# Fitting a minibinder to an archaeal biotin/lipoyl-binding protein

Target, an archaeal biotin/lipoyl-binding protein (possibly just one domain): MEFNYEYNNRIYKIKAEKTKDAFIITFDGTTYTVHASEIKPGYLRIQLGDAVIKAVISEGDESKFVFLNGNVFDIKRALPKSRRTEKEDELLSPISGKVVKVEVKEGDKVKKGDVIMVIEAMKMEYLIKAPYNGIIKKIYFNVDEQIDMGVKPVEIEKEE

Starting minibinder, 91 residues: QILEDAIEFFSKRGFDMSLAPVDERDLRRAIYILDPSGNPAAGLIGLVLILLVIAEFLGAYSDKEFNKRLHKVKKEYMAYRREKERERRRQ

Here is the predicted structure of the unmutated complex.
Amino acid sequence: MEFNYEYNNRIYKIKAEKTKDAFIITFDGTTYTVHASEIKPGYLRIQLGDAVIKAVISEGDESKFVFLNGNVFDIKRALPKSRRTEKEDELLSPISGKVVKVEVKEGDKVKKGDVIMVIEAMKMEYLIKAPYNGIIKKIYFNVDEQIDMGVKPVEIEKEE
Amino acid sequence: QILEDAIEFFSKRGFDMSLAPVDERDLRRAIYILDPSGNPAAGLIGLVLILLVIAEFLGAYSDKEFNKRLHKVKKEYMAYRREKERERRRQ
């Protein structure tokens, strides 16, 4: 069964099938076996490899919420005919955290995939990369500043 | 730091965070299983989507009153974070 979700203005495709003992999940071309149980209504426990993850799942009017490790993710079910939006390439922070590096200056040319900024959260470093070739027009955050999930860290002018 | 703010904010508003604890080692491992390339953003999103898809199969959703409270608290939290950001820029 195939599911389409929208998060931070991007569409994600995920396939899932339930077997007797597990869920078979395909995401980004790789397949995973996940064991899961519902601890109580809305409280989910999963095992992916030897990692055990617990989360709270709730349902709103247009969105579903995943509460994980103190973060709330707001996910929408994508419409069956949705392909791309004008914001699909928009650069947004994937998580709330602290800016620990800024790798660019205003006026810099960047290529798709170039690291622009590094966010530290949950003792990991999250790389914010250029979504296309362009020129850095404005930088909204400096080292040691906090950035919330879904916030645009820089303005990039796309090259033609 | 932002994680601690969110936990405190939700806890003060009646959400029991002790029922869904996550060992940071397990979280990091799950994220890297889903994206071993060294950028955990895709792995984190993948983990969130896996949780959601499995919840859809199981019908694993909190009740309506819990959903209303969570939605309200999330709106308040986002407003709180925007005000903190405005204060930061004034300094």

The site was mostly β-strand. Binder helix 3 lay against a hydrophobic surface that included target F3, Y5, F23, I25, V66 and F73. Helix 2 met target I53 and M124, while helices 1 and 4 reached the area around target F65 and F67.

All structures and outcomes here were computed predictions, with nothing measured at the bench. Swaps always refer to binder residues, and each trial began from the best design so far.

## Helix 3 and its surroundings

The first trial combined L19W, L44R and F66I. Binder L19 had touched target Y43, L44 had nestled among target F73, I95, M122 and Y126, and F66 had met target V56 and S58. The binder bearing these swaps was predicted to stick less well than the start, so they were dropped. W19 spread from target I39 to A55, but R44 kept only F73 and I66 merely grazed V56. Putting a charge in a greasy pocket may have been costly, though no swap was tested alone.

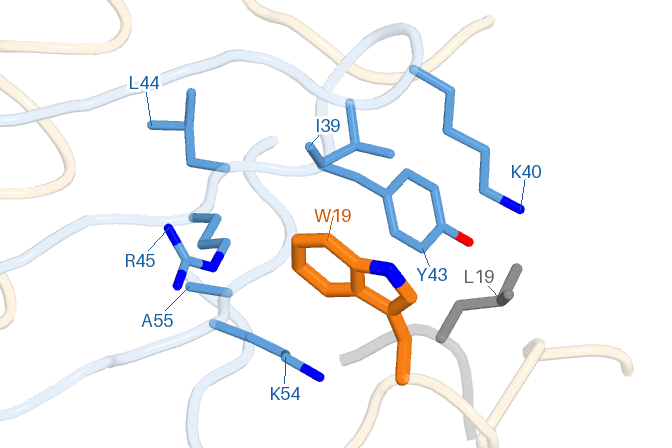
L19W near target I39, Y43, R45 and K54, with the old side chain gray, the new one orange and target residues blue. In every panel, a dashed line is a polar contact in that particular model; a bond that most other predictions lack is treated as absent in the text.

Next came I54V, at an isoleucine touching target F23, V34, A36 and L44. The swap left predicted binding about as it was. Valine held F23 and L44 but lost the others. Binder L49 and I50 found additional contacts, perhaps compensating for the missing methyl group.

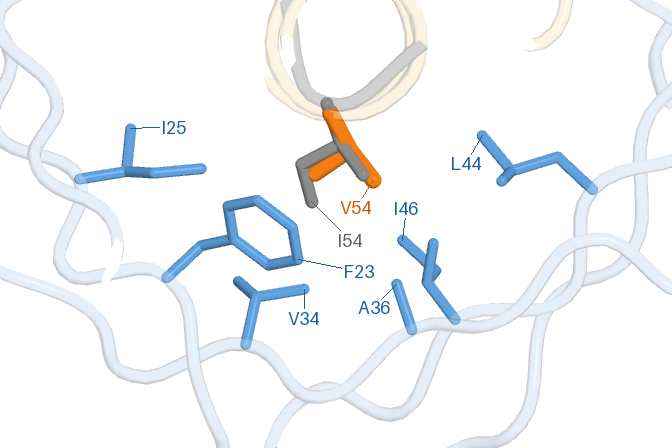
I54V among target F23, I25, V34, A36 and L44.

R29Q, I45V and R81V went in together. Binder R29 and R81 had formed salt bridges with target D50 and D148, respectively, and I45 had rested against target Y7 and Y12. The modelled outcome for target engagement was essentially no change. Q29 stayed beside D50, V45 kept both tyrosines, and V81 made no lasting contact. Both bridges disappeared, suggesting that neither was essential.

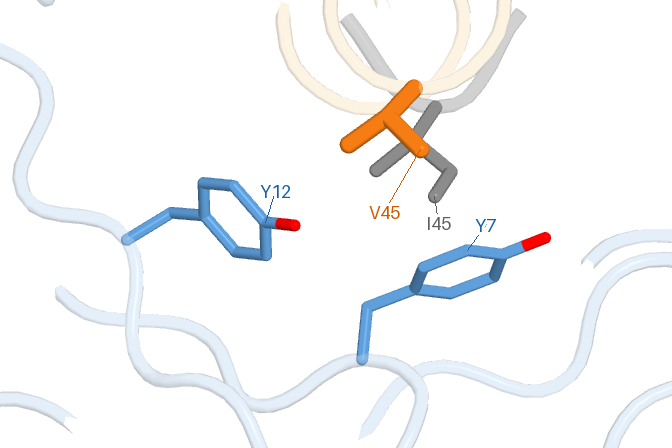
I45V beside target Y7 and Y12.

Y61V replaced a loop tyrosine lying along target I57, S58 and E59. The prediction flagged it as probably neutral for affinity. Valine only brushed target E38, G42 and E59, and binder S62 lost its backbone hydrogen bond to I57. A new salt bridge from binder E56 to target K64 may have offset this.

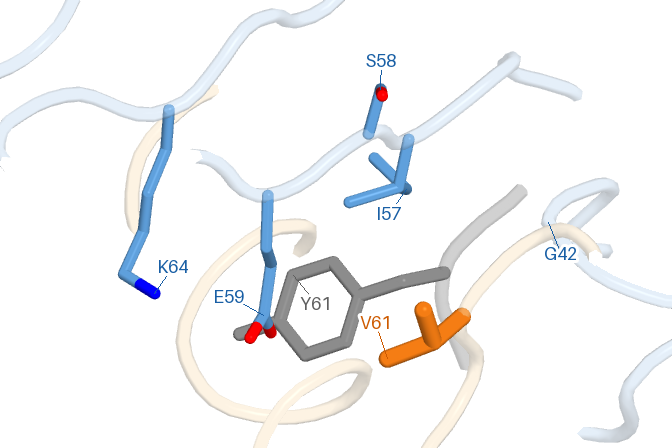
Y61V near target G42, I57, S58 and E59.

The following trial made I2R, A41E and I50V. Binder I2 had contacted target S96, G97 and Q146, A41 had met target P94, and I50 had touched target I25 and V34. This binder was expected to hold on about as well as the start, which remained the best design so far. R2 formed a salt bridge with target D148, while E41 and V50 kept their partners. Water competes for exposed charges, which may have limited the bridge's value.

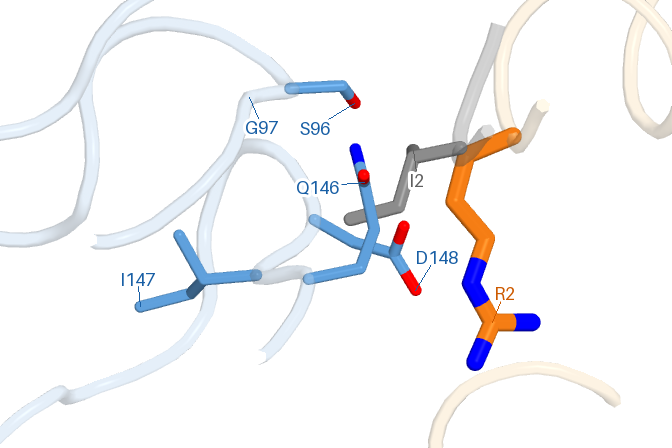
I2R near target S96, G97, Q146 and D148.

## Helix 4 and the target's F65 strand

K74M changed a lysine that touched target F65 and V72 and formed a salt bridge with target D74. The swap strengthened predicted binding and was carried forward. Methionine lay against target V56, S58, F65 and F67, and binder A6 and M17 gained contacts with F67 and V56, respectively. An uncharged side chain probably settled into this largely nonpolar patch more easily than lysine, even at the price of the bridge.

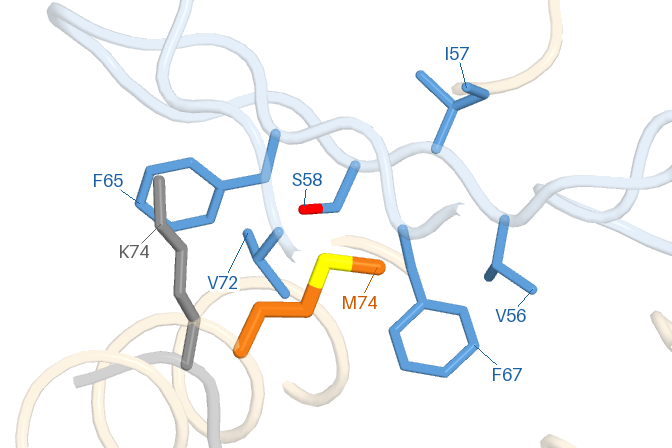
K74M among target V56, S58, F65, F67 and V72, with the old binder laid onto the new pose.

In the K74M design, binder F66 sat against target P41 and Y43, and the next trial made F66N. The computed outcome was little change in engagement. Asparagine hydrogen-bonded to the backbone of P41, so a polar contact apparently could stand in for the ring at this loop.

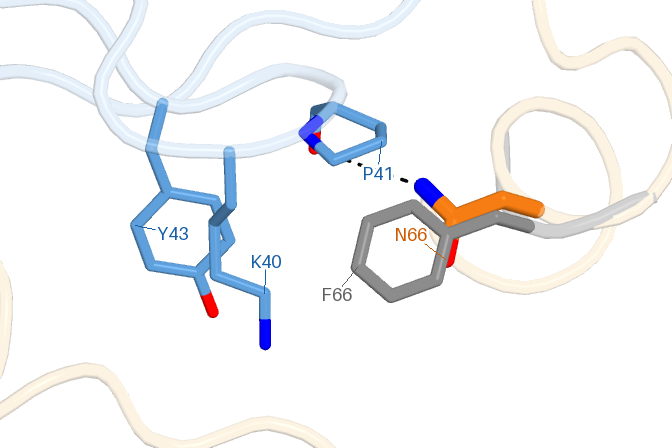
F66N beside target K40, P41 and Y43.

## Helix 2 and the loop before it

D26L replaced an aspartate next to target A51 and V52. It was flagged as unlikely to alter predicted affinity. Leucine only skimmed target D50 through I53, presumably finding no pocket to reward its hydrophobicity.

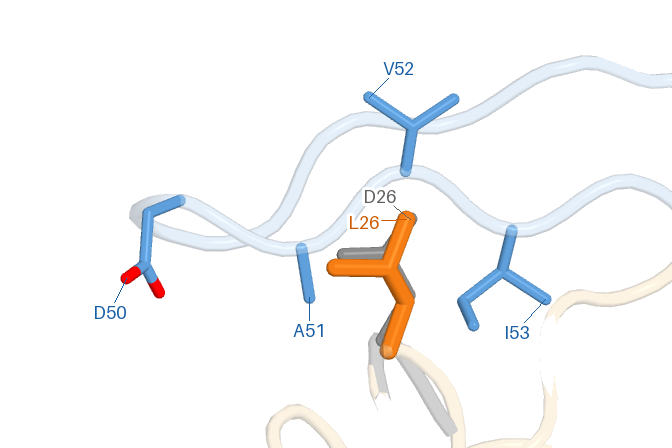
D26L alongside target D50, A51, V52 and I53.

P21D changed a proline that by now made only glancing contact with target K54. The binder bearing it was predicted to stick about as well as the best design so far. Aspartate was just as loosely engaged and formed no salt bridge, so having an opposite charge nearby was seemingly not enough.

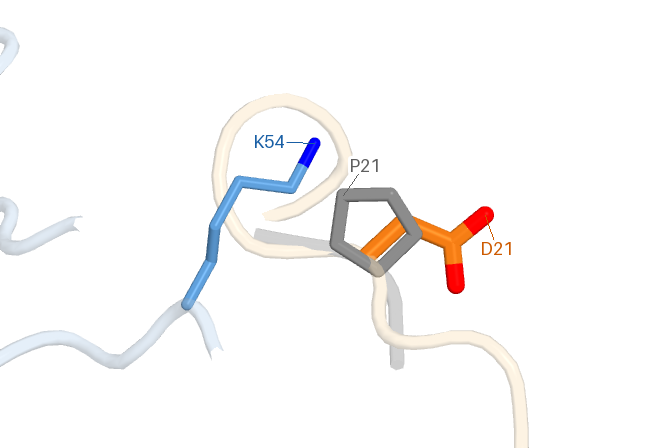
P21D near target K54.

## Aromatic and branched side chains across the interface

D16N, E24F and L44F were tried together. Binder D16 had hydrogen-bonded through its backbone to target Y43, E24 had grazed target K123, and L44 had touched target F73 and I95. The set left modelled binding roughly unchanged. N16 kept the backbone bond, F24 leaned on K123, and F44 added target L68 and M122. Unlike the earlier arginine, phenylalanine preserved the pocket's nonpolar character, which may explain why it was tolerated.

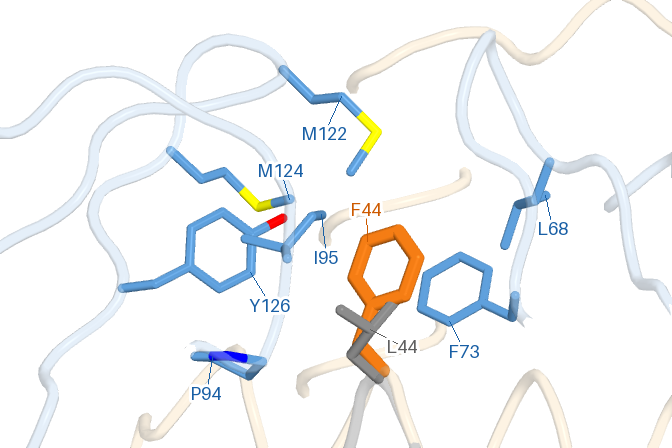
L44F among target L68, F73, I95 and M122.

Then came F10W, Y61L and Y77F. Binder F10 had contacted target F67, Y61 had lain along target I57 to E59, and Y77 had touched target V72 while hydrogen-bonding to the G70 backbone. The predicted outcome was no appreciable change. W10 and L61 kept the same partners, and F77 traded the hydrogen bond for contact with F67. Together with Y61V, this suggested that position 61 did not need a ring.

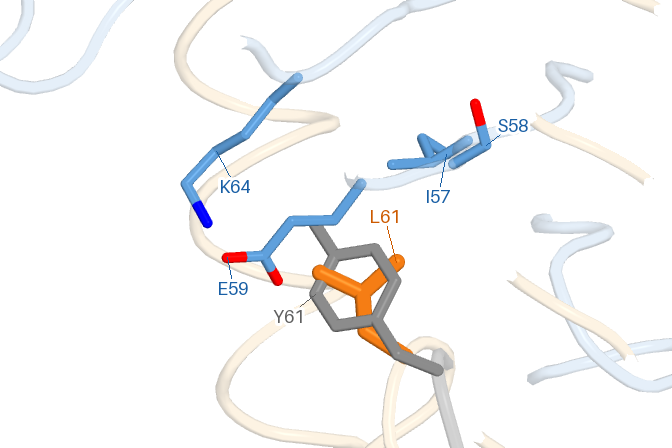
Y61L beside target I57, S58 and E59.

I45V returned on its own, shortening the residue against target Y7 and Y12. The calculation flagged no likely shift in affinity. Valine again reached both rings, so isoleucine's extra carbon appeared dispensable.

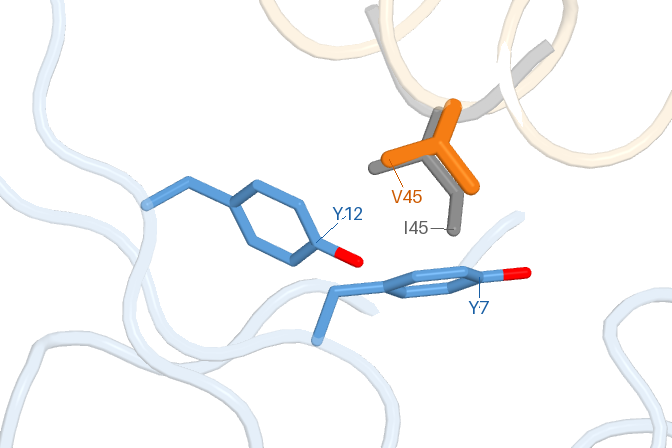
I45V against target Y7 and Y12.

L52I altered a leucine surrounded by target Y5, K64, V66 and I75. This binder was expected to grip about as well as the best design so far. Isoleucine retained all those partners, suggesting that the spot was indifferent to where the side chain branched.

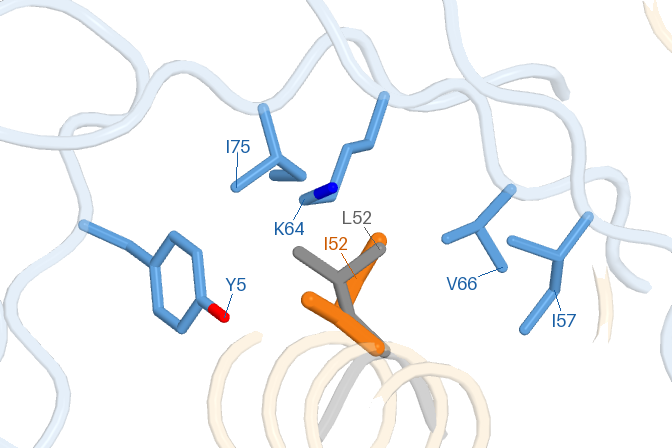
L52I among target Y5, K64, V66 and I75.

## Along helix 4

M74Q revisited the methionine lying against target V56, S58, F65 and F67. It left predicted binding much as it was, and methionine stayed. Glutamine kept F65 and hydrogen-bonded to S58 and the V56 backbone. The earlier gain therefore probably did not depend on hydrophobicity alone: both neutral side chains reached V56 and S58, which lysine had not.

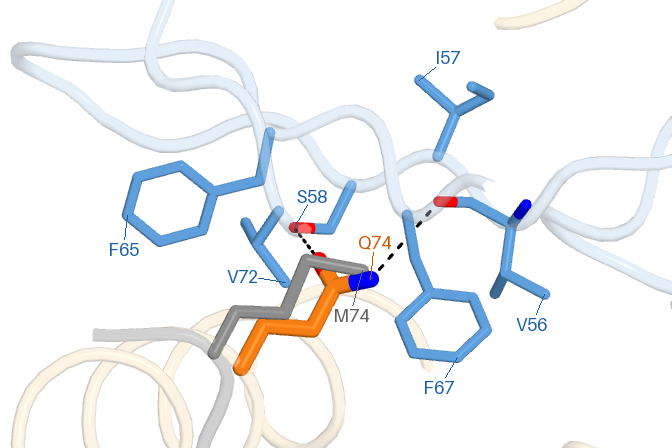
M74Q among target V56, S58, F65 and F67.

The next trial combined Y77H, R82V and R88Q. Binder Y77 had engaged target G70 and V72, R82 had brushed target D148, and R88 had rested on target Q146. The modelled outcome was again about even. The replacements made only faint contact with those same partners, implying that this stretch of helix contributed modestly.

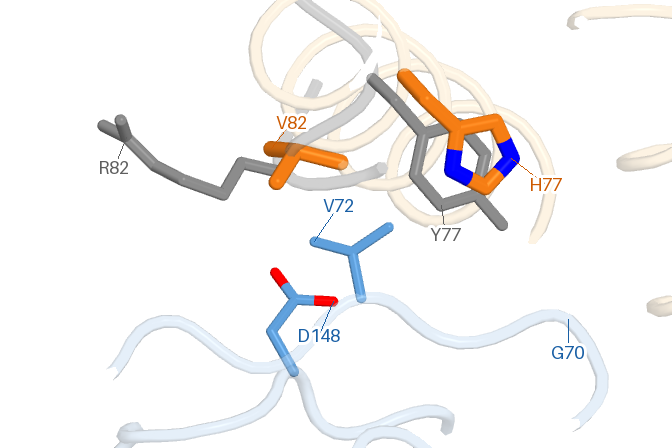
Y77H and R82V near target G70, V72 and D148.

## Helices 1 to 3 and the adjoining loops

I2K, D26E and R29P came as a set. Binder I2 had touched target G70, D26 had met target A51 and V52, and R29 had formed its salt bridge with target D50. The set was flagged as roughly neutral for predicted affinity. K2 hydrogen-bonded to target N71 and E26 to the V52 backbone, while P29 only grazed A51. The new bonds may have balanced the lost bridge and any strain from a proline in the helix.

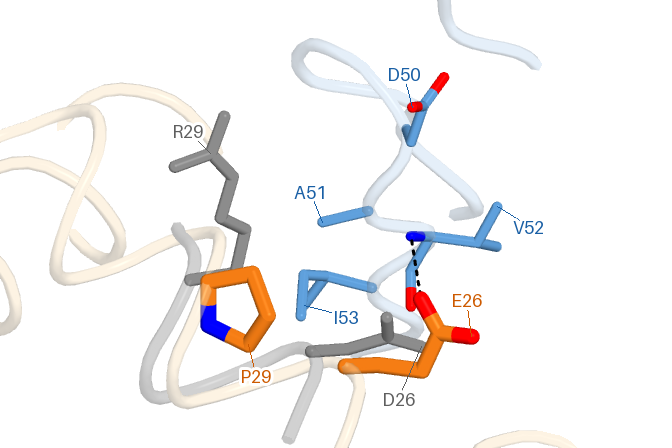
D26E and R29P beside target D50, A51, V52 and I53.

Another trial made P21V, V48A and I50V. Binder P21 had brushed target K54, V48 had contacted target V66, F73 and I75, and I50 had touched target I25 and V34. The binder bearing these swaps was predicted to stick better than the K74M design, and all were kept.

V21 lightly touched K54 and N69, A48 kept V66 and F73, and V50 kept I25. Neighboring binder V22 gained contacts with target I53 and K54, plus a backbone hydrogen bond to N69. Removing proline may have freed the loop, or smaller side chains may have seated helix 3 better. However, P21D and the earlier set containing I50V had both been neutral, and no single swap could be credited.

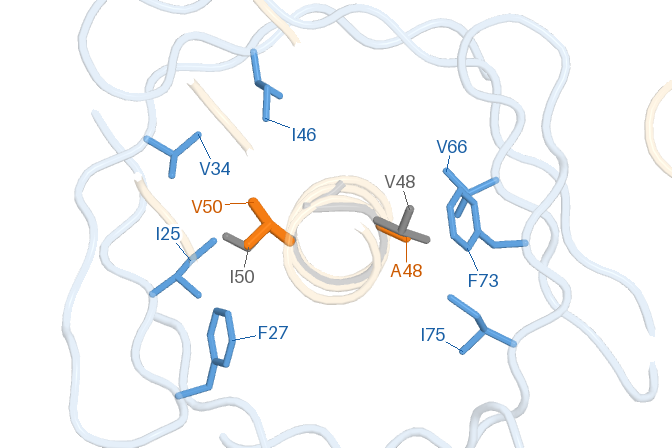
V48A and I50V among target I25, V34, V66, F73 and I75.

L34T, E56L and D63N were then combined. Binder L34 had touched target F27, Y32 and L48, with a backbone hydrogen bond to Y32. Binder E56 had formed salt bridges with target K64 and R77, despite lying near target E59, and D63 had met target P41. These swaps weakened predicted binding and were discarded. T34 kept only its contact with Y32, L56 lost the bridges and made just fleeting contacts, and N63 stayed on P41. Lost hydrophobic coverage, lost charge pairing or both could have been responsible.

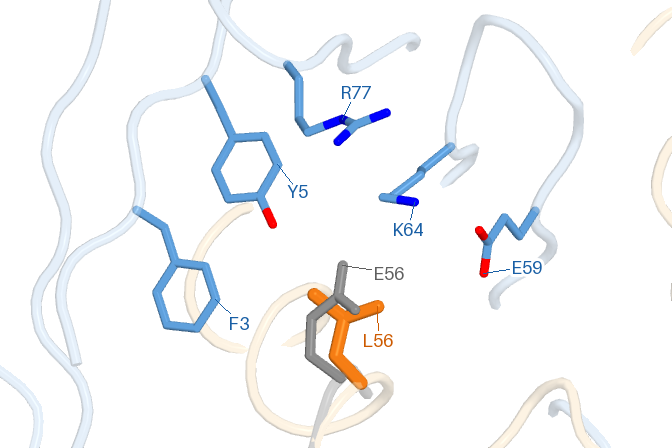
E56L near target F3, Y5, E59, K64 and R77.

## The whole interface

The best design overall carried P21V, V48A, I50V and K74M. It was predicted to bind far better than the start, with a confidently modelled interface.

Final sequence: QILEDAIEFFSKRGFDMSLAVVDERDLRRAIYILDPSGNPAAGLIGLALVLLVIAEFLGAYSDKEFNKRLHKVMKEYMAYRREKERERRRQ

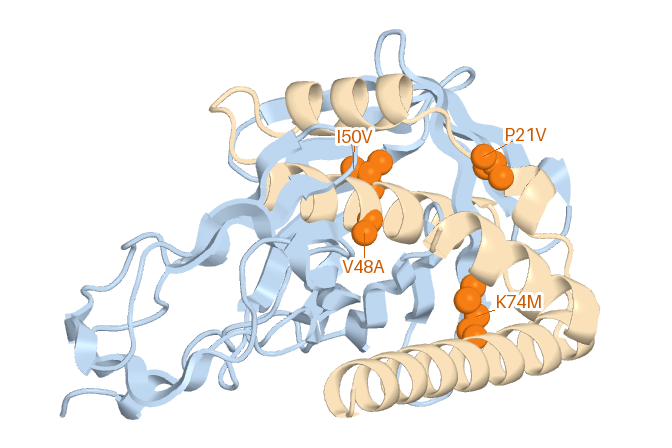
The final complex, with the target pale blue, the binder pale orange and side chains that differ from the start as orange spheres.

The predictions favored a nonpolar helix 3 against the target's strands. Binder L44, L47, L49, L51, L52, V53, I54 and F57 carried much of that surface, although several were never varied. Position 44 accepted leucine or phenylalanine, and 45, 52 and 54 tolerated similar aliphatic residues. Alanine at 48 and valine at 50 were favored in combination with valine at 21.

The clearest single preference was at binder position 74, for a long, uncharged side chain reaching target V56, S58 and F65. Methionine and glutamine both served. Binder positions 2, 26, 29, 61, 77, 81, 82 and 88 were permissive, and gaining or losing salt bridges at 2, 29 or 81 came with little predicted change.

The changes to avoid came from combined swaps, so they remain tentative. The predictions favored keeping charge out of the pocket at binder position 44, a substantial hydrophobe at 34 against target F27, Y32 and L48, and an acid at 56 facing target K64 and R77.